The starting design is a 63-residue minibinder whose two helices lie against a bacterial DUF1642 domain-containing protein.

Target sequence: MVMPVKIKDLVDEMEGQMDEYNKYLNKETGQIIMVSVEDLSVAEESEEEDDFSQYPEWQREALQEALDVIISGEKYVELPDKWEIHEYSIMERFCASIENDSISDALFSAIRGKGAFRRFKDTLHRYGIEQEWYRFYKEALTVIAIQWCEENGIVYEPEA

Starting design: PSEKEILIEIAIERIMELAEYIRRLRRRLEDAGDDDEEIEAAIEDAKKRAYYLVKLIRALRRQ

This is the structural model for those sequences.
Amino acid sequence: MVMPVKIKDLVDEMEGQMDEYNKYLNKETGQIIMVSVEDLSVAEESEEEDDFSQYPEWQREALQEALDVIISGEKYVELPDKWEIHEYSIMERFCASIENDSISDALFSAIRGKGAFRRFKDTLHRYGIEQEWYRFYKEALTVIAIQWCEENGIVYEPEA
Amino acid sequence: PSEKEILIEIAIERIMELAEYIRRLRRRLEDAGDDDEEIEAAIEDAKKRAYYLVKLIRALRRQ
């Protein structure tokens, strides 16, 4: 029986995105897996029967997972990436949600142009509203995770 | 959040730190002409640590 995916686990992994790793849900097991881009490159050049015996034992399991992603791709769904998350859009919505016009204006000004993310974070710190942003961001990611599950036919545990 | 959830978050953060550390080491190795055994060993050690953190997260989620 496939275990339902916990939305919290998806959100945690979506927050923890790195260019060095691709993250997938294994639809057969319900497990979230994390595979390095480097290991995927090795696996792409490997034969289906490769045992990776030239690699350290601790790495062989990771390489075998990477190979399984390449060979049995229909089993895996890639987690939402930066493009699907649309972080800048979430930032804009947060700015609009702030009732204090002075703070809202400062936030909107911070996100214009190059370097928006850094200035946004600095402004949050200056006004002491980092926790409000964190909650807002988590909620936005939760919505995205649920939509992603529904679009891909993934069974998930509802939030309490 | 539960203790399990806190531990998973910490593990994810540590993996992100290791990825950044490996990135820095690879830049240094490139500057050394891809010929520095100490840097290569540090990269391998960091990759190994990241691998075990991934396993830890999976184990915590199965509880």

On the binder's first helix, I12, I15 and M16 cover target D12, G16, M18 and M34, while R23 and R26 pair with target E20 and E38. On the second, E44, K47, K48 and Y51 gather around target W58, and R61 pairs with target D9 and E13.

All structures and binding effects described here are computed predictions, not experimental findings. Each variant is built on the best design so far, called the parent sequence, and swaps always name binder residues.

## Variant 1: I12Y/I15L

On a first look, I12Y/I15L is predicted to help binding. Binder I12 rests on target D12, whereas the tyrosine hydrogen-bonds to target E13 and K23 and lies against M34. Binder L15 keeps target M18 and trades M34 for Y21. A ring tipped with a hydroxyl plausibly suits this partly greasy, partly charged patch, although the two swaps cannot be credited separately. Both enter the parent sequence.

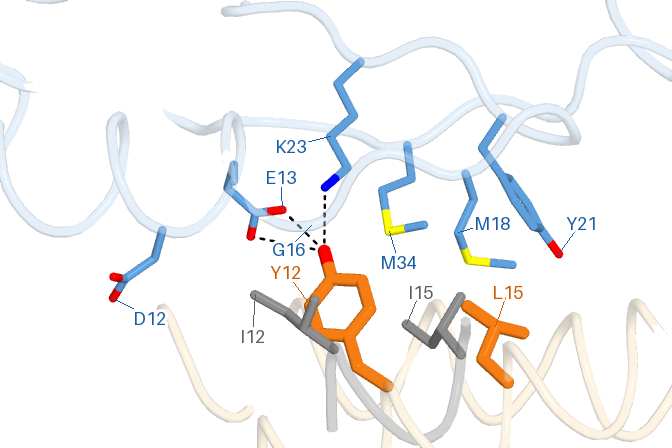
I12Y/I15L near target E13, M18, Y21, K23 and M34, with old side chains gray, new ones orange and target residues blue. Dashes in these pictures mark polar contacts in a single prediction; the description keeps to bonds found in a majority of the models.

## Variant 2: E30A

Predicted binding by the E30A variant resembles that of the parent sequence. Neither side chain at this first-helix position makes lasting contact with the target, and the swap is not kept.

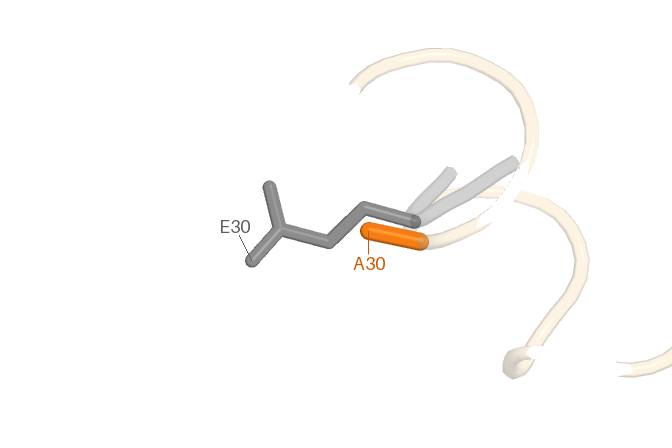
E30A, with no target residue near enough to draw.

## Variant 3: Y12D/A19R

In silico, Y12D/A19R should lower affinity. Binder R19 keeps alanine's contact with target E20 and adds packing and a hydrogen bond to Y21, but the aspartate loses all of the tyrosine's partners. A short acid probably fits poorly beside target E13. Neither swap is retained.

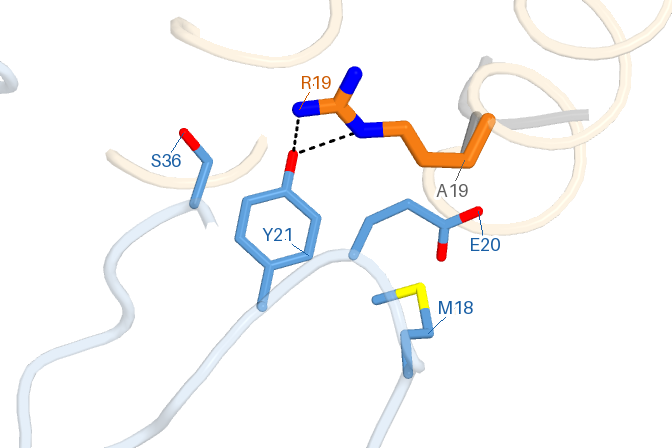
A19R beside target M18, E20 and Y21.

## Variant 4: K48F/Y51K

K48F/Y51K is expected to leave the binder far less able to bind. In the parent sequence, both second-helix residues lean on target W58, and binder Y51 also touches target A62 and hydrogen-bonds to E61 and the W58 backbone. The variant cannot be placed reliably, so losing that network is only a possible explanation. The pair is dropped.

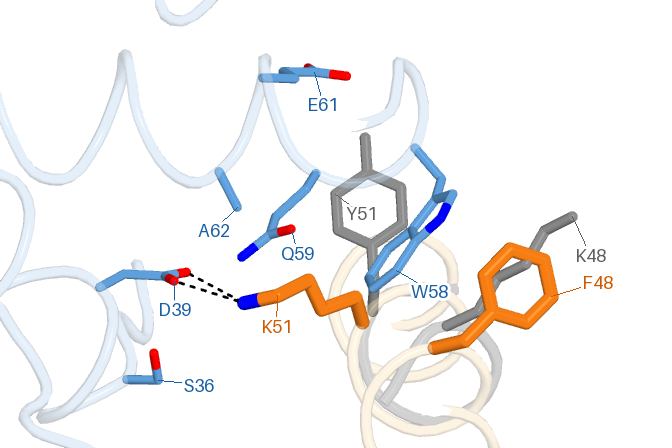
K48F/Y51K with target W58, E61 and A62.

## Variant 5: K48T

Taken alone, K48T is predicted to hurt binding. Both lysine and threonine touch target W58, so the contacts do not explain the decline. A longer, flexible chain may lie more comfortably along the indole ring. The parent sequence keeps K48.

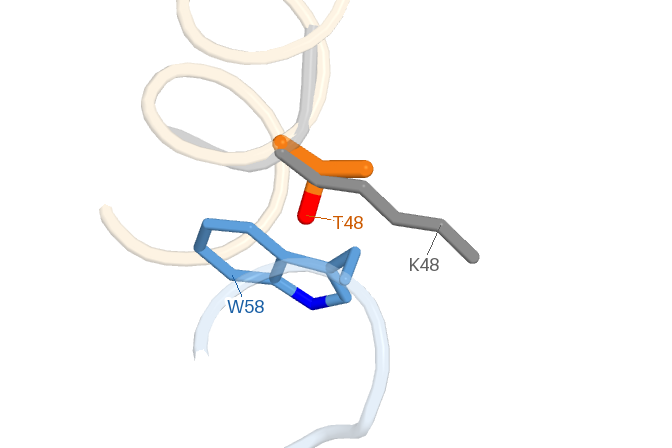
K48T next to target W58.

## Variant 6: Y12T/L15I

Modelled binding by Y12T/L15I trails that of the parent sequence, which stands. Binder I15 holds target M18 and Y21 and adds M34, while binder T12 has no stable partner. The likelier cost is that threonine, despite its hydroxyl, is too short to reach target E13 and K23.

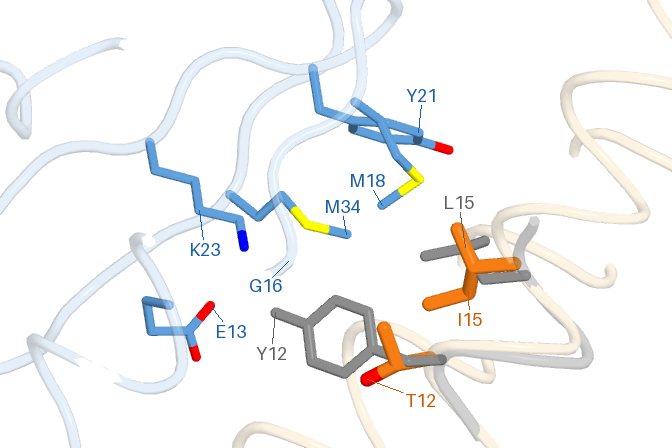
Y12T/L15I among target E13, M18, Y21, K23 and M34.

## Variant 7: E44A

By computation, E44A should leave affinity about the same. The second-helix glutamate rests against target W58, which alanine only grazes. That contact appears to be worth little, and the parent sequence is unchanged.

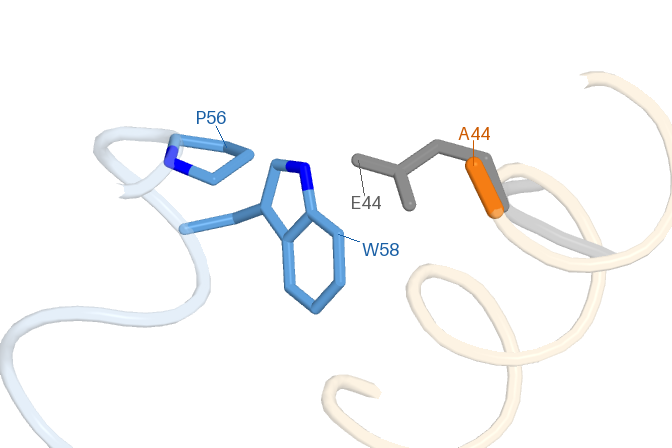
E44A near target P56 and W58.

## Variant 8: R58E

R58E is expected to leave the binder better able to bind. This second-helix position stays against target I33, but its salt bridge to target E65 becomes a meeting of like charges. Binder Y51 also loses its hydrogen bond to the target W58 backbone, and binder K55 its salt bridge to target E61.

In return, the glutamate hydrogen-bonds to the backbone of target M34, and binder Y12 gains packing against target E13 and M18. A carboxylate can accept a hydrogen bond from a strand's exposed amide, which arginine's side chain cannot, and this may outweigh the losses. R58E joins the parent sequence.

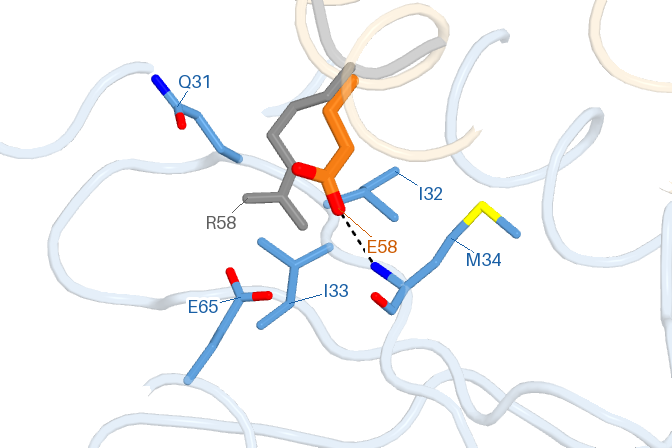
R58E beside target I33, M34 and E65.

## Variant 9: Y12I

The prediction for Y12I is that it hurts binding. Restoring isoleucine removes the hydrogen bonds to target E13 and K23 and the packing against E13, M18 and M34. Binder R61 also lets go of target D9. This single swap shows that the tyrosine matters in its own right, and it stays.

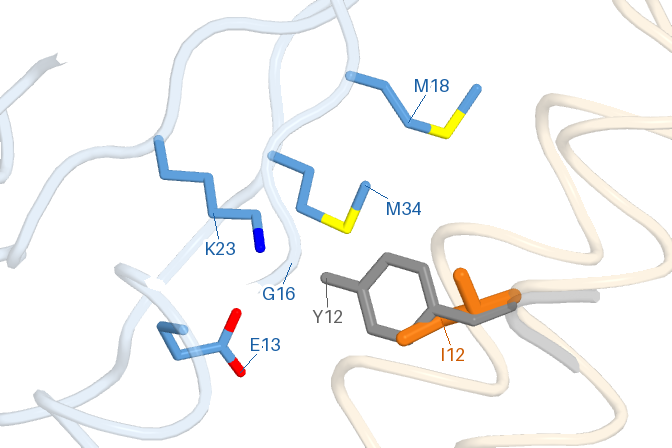
Y12I facing target E13, M18, K23 and M34.

## Variant 10: A50L

Computed binding by A50L falls short of that of the parent sequence. On the second helix, alanine just brushes target Y21, while leucine presses against it. However, binder L15 loses target Y21 and binder Y12 loses target M18, suggesting that the added bulk displaces the first helix's side chains. Alanine is kept.

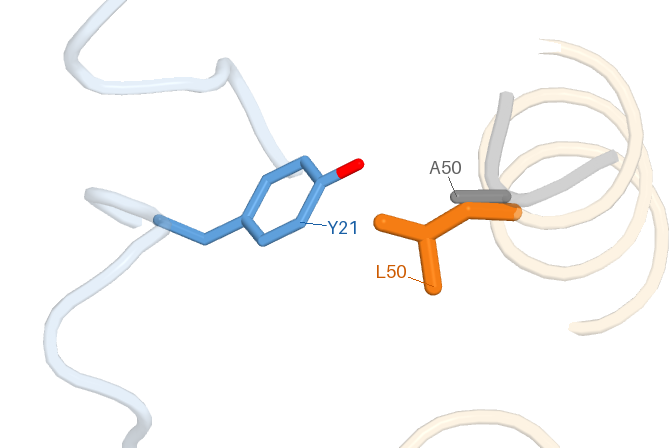
A50L next to target Y21.

## Variant 11: E44L/K47Y/Y51I/R61H

In silico, E44L/K47Y/Y51I/R61H should lower affinity sharply. The binder sits differently, and none of the new residues holds a contact. Gone are the salt bridges from binder K47 to target E38 and from binder R61 to target D9, D12 and E13, along with binder Y51's hold on target W58, E61 and A62. No single swap can be blamed, and all are discarded.

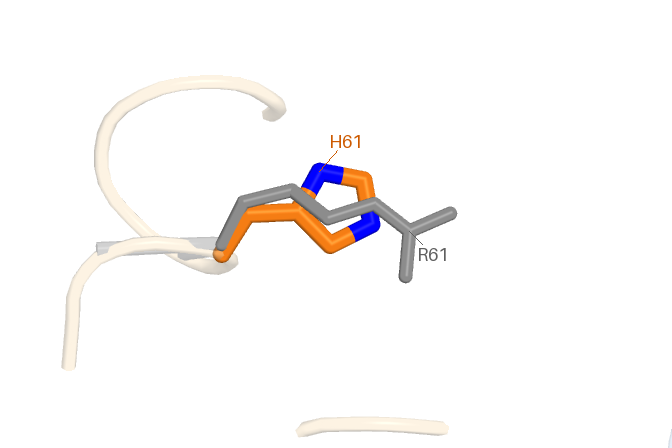
R61H, with the old binder laid onto the new pose and no target residue near enough to draw.

## Variant 12: A19V

A19V is expected to leave the binder about as able to bind as before. Valine, like alanine, touches target E20, and its extra methyl groups find no new partner. The swap is not carried forward.

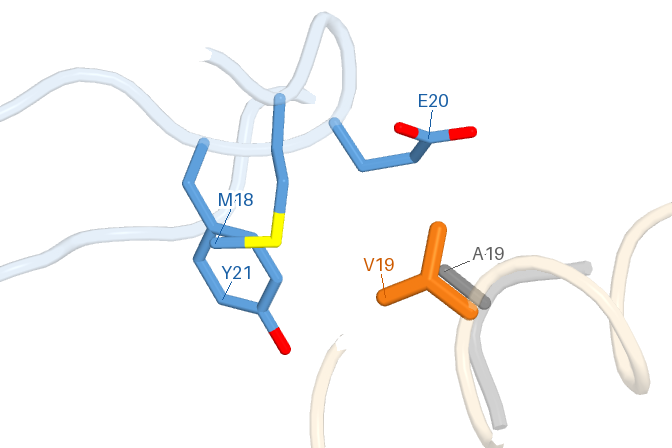
A19V near target M18, E20 and Y21.

## Variant 13: L15F/K47Y/K48A/A50I

Taken together, L15F/K47Y/K48A/A50I is predicted to hurt binding severely. No dependable bound arrangement emerges, so the new contacts are unknown. Larger residues at binder positions 15 and 50 may crowd target Y21, and the replaced lysines had engaged target E38 and W58. The parent sequence stands.

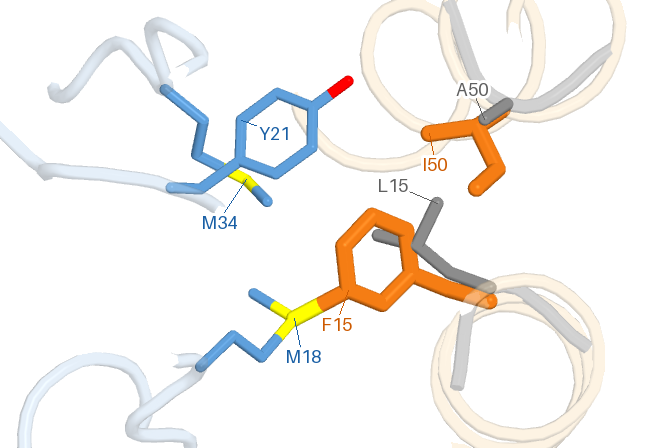
L15F/A50I with target M18, Y21 and M34.

## Variant 14: Y12T

Predicted binding by Y12T trails that of the parent sequence. Like isoleucine, threonine keeps none of the tyrosine's contacts, and binder R61 again parts from target D9. A hydroxyl seems to be of little use here without the ring's reach and surface, so tyrosine remains.

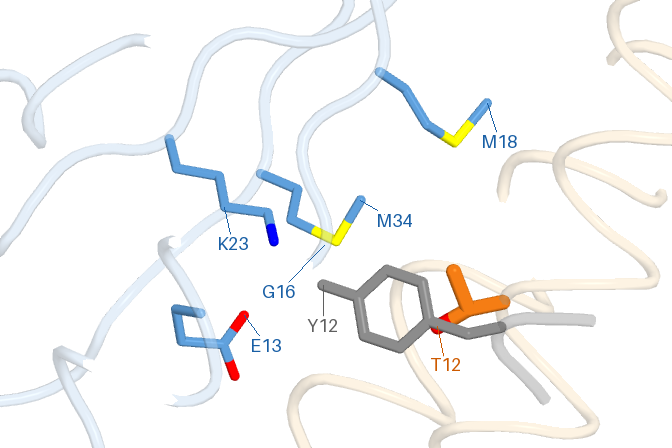
Y12T facing target E13, M18, K23 and M34.

## Variant 15: K4R/E5D/A19H/K48E

By computation, K4R/E5D/A19H/K48E should raise affinity. Early in the first helix, binder R4 gains a salt bridge to target D9 while remaining near the like-charged K6. Binder D5 keeps the bridge to target K8, though it now lies near D9 as well as D12. Binder H19 extends its packing from target E20 to M18 and Y21 and hydrogen-bonds to Y21, as suits a polar ring. Binder E48 still lies on target W58.

The new contacts at binder positions 4 and 19 are plausible sources of the gain, but neither is isolated. All four swaps enter the parent sequence.

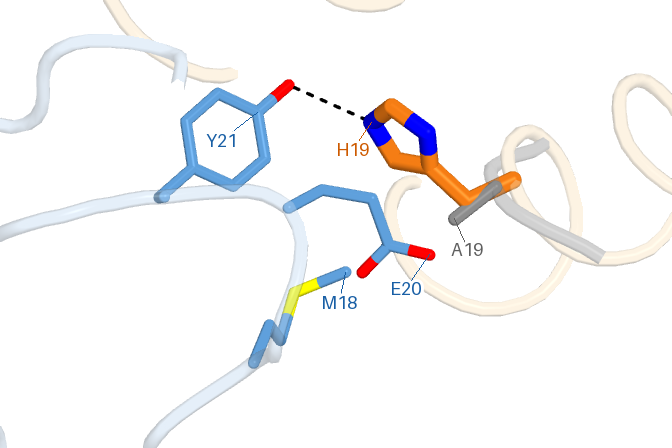
A19H beside target M18, E20 and Y21.

## Variant 16: D5E/Y12I/L15I/D36S

D5E/Y12I/L15I/D36S is expected to leave the binder less able to bind. Binder E5 still pairs with target K8, binder I15 still covers target M18 and Y21, and binder loop position 36 stays out of contact. Binder I12 loses the tyrosine's network, the likeliest cause given the effect of Y12I alone. Binder R4 and H19 also lose target D9 and M18, respectively. None of the swaps is kept.

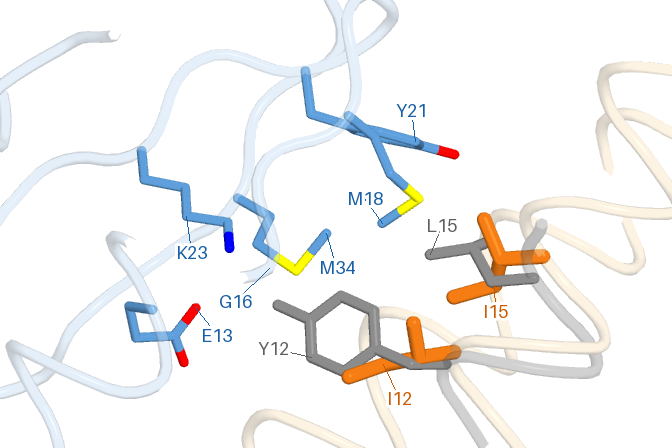
Y12I/L15I among target E13, M18, Y21, K23 and M34.

## Variant 17: Y12L/R61E

The prediction for Y12L/R61E is weaker binding. Leucine replaces none of the tyrosine's contacts, and binder position 61 trades salt bridges with target D9, D12 and E13 for a like charge beside E13. Binder R4 and D5 lose their salt bridges too. Both swaps probably contribute, and neither is retained.

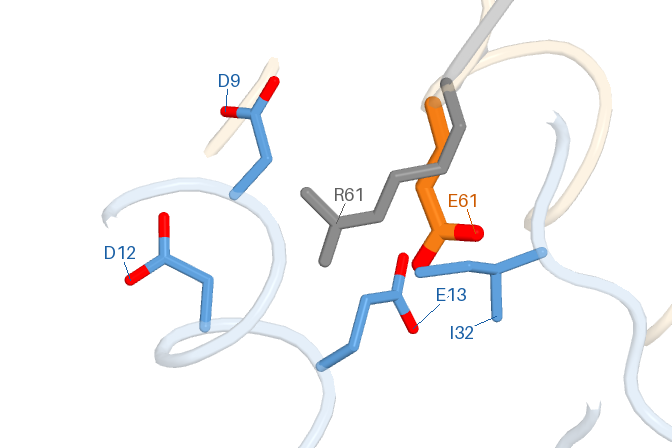
R61E near target D9, D12 and E13.

## What the target favors

The best design is variant 15, which carries K4R/E5D/I12Y/I15L/A19H/K48E/R58E relative to the start. It is predicted to bind far better than the starting design, with a confidently modelled interface.

Final sequence: PSERDILIEIAYERLMELHEYIRRLRRRLEDAGDDDEEIEAAIEDAKERAYYLVKLIEALRRQ

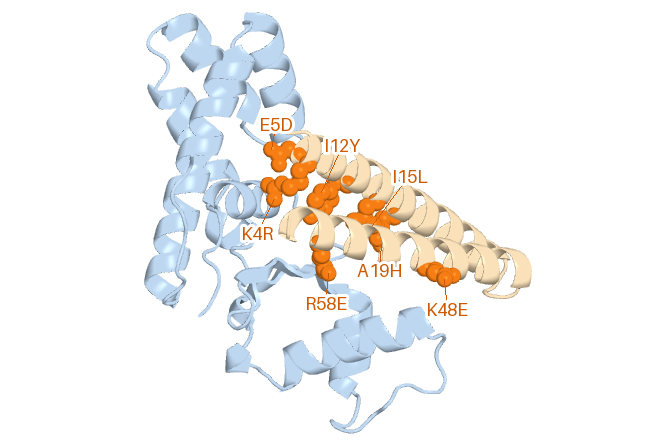
The final complex, with the target pale blue, the binder pale orange and side chains that differ from the start as orange spheres.

The predictions most clearly favor tyrosine at binder position 12, spanning target E13, M18, K23 and M34, and glutamate over arginine at binder position 58, reaching the target M34 backbone. With less direct support, they favor binder L15 and a polar ring at position 19 over target M18 and Y21, and binder Y51 with a long, flexible side chain at position 48 against target W58. The favored design also meets the target's acidic surface with basic residues at binder positions 4, 23, 26, 47, 55 and 61. Binder positions 30 and 44 tolerate alanine.

The predictions argue against short or aliphatic residues at binder position 12, threonine at 48, added bulk at 50, and combinations that remove binder K47, Y51 or R61.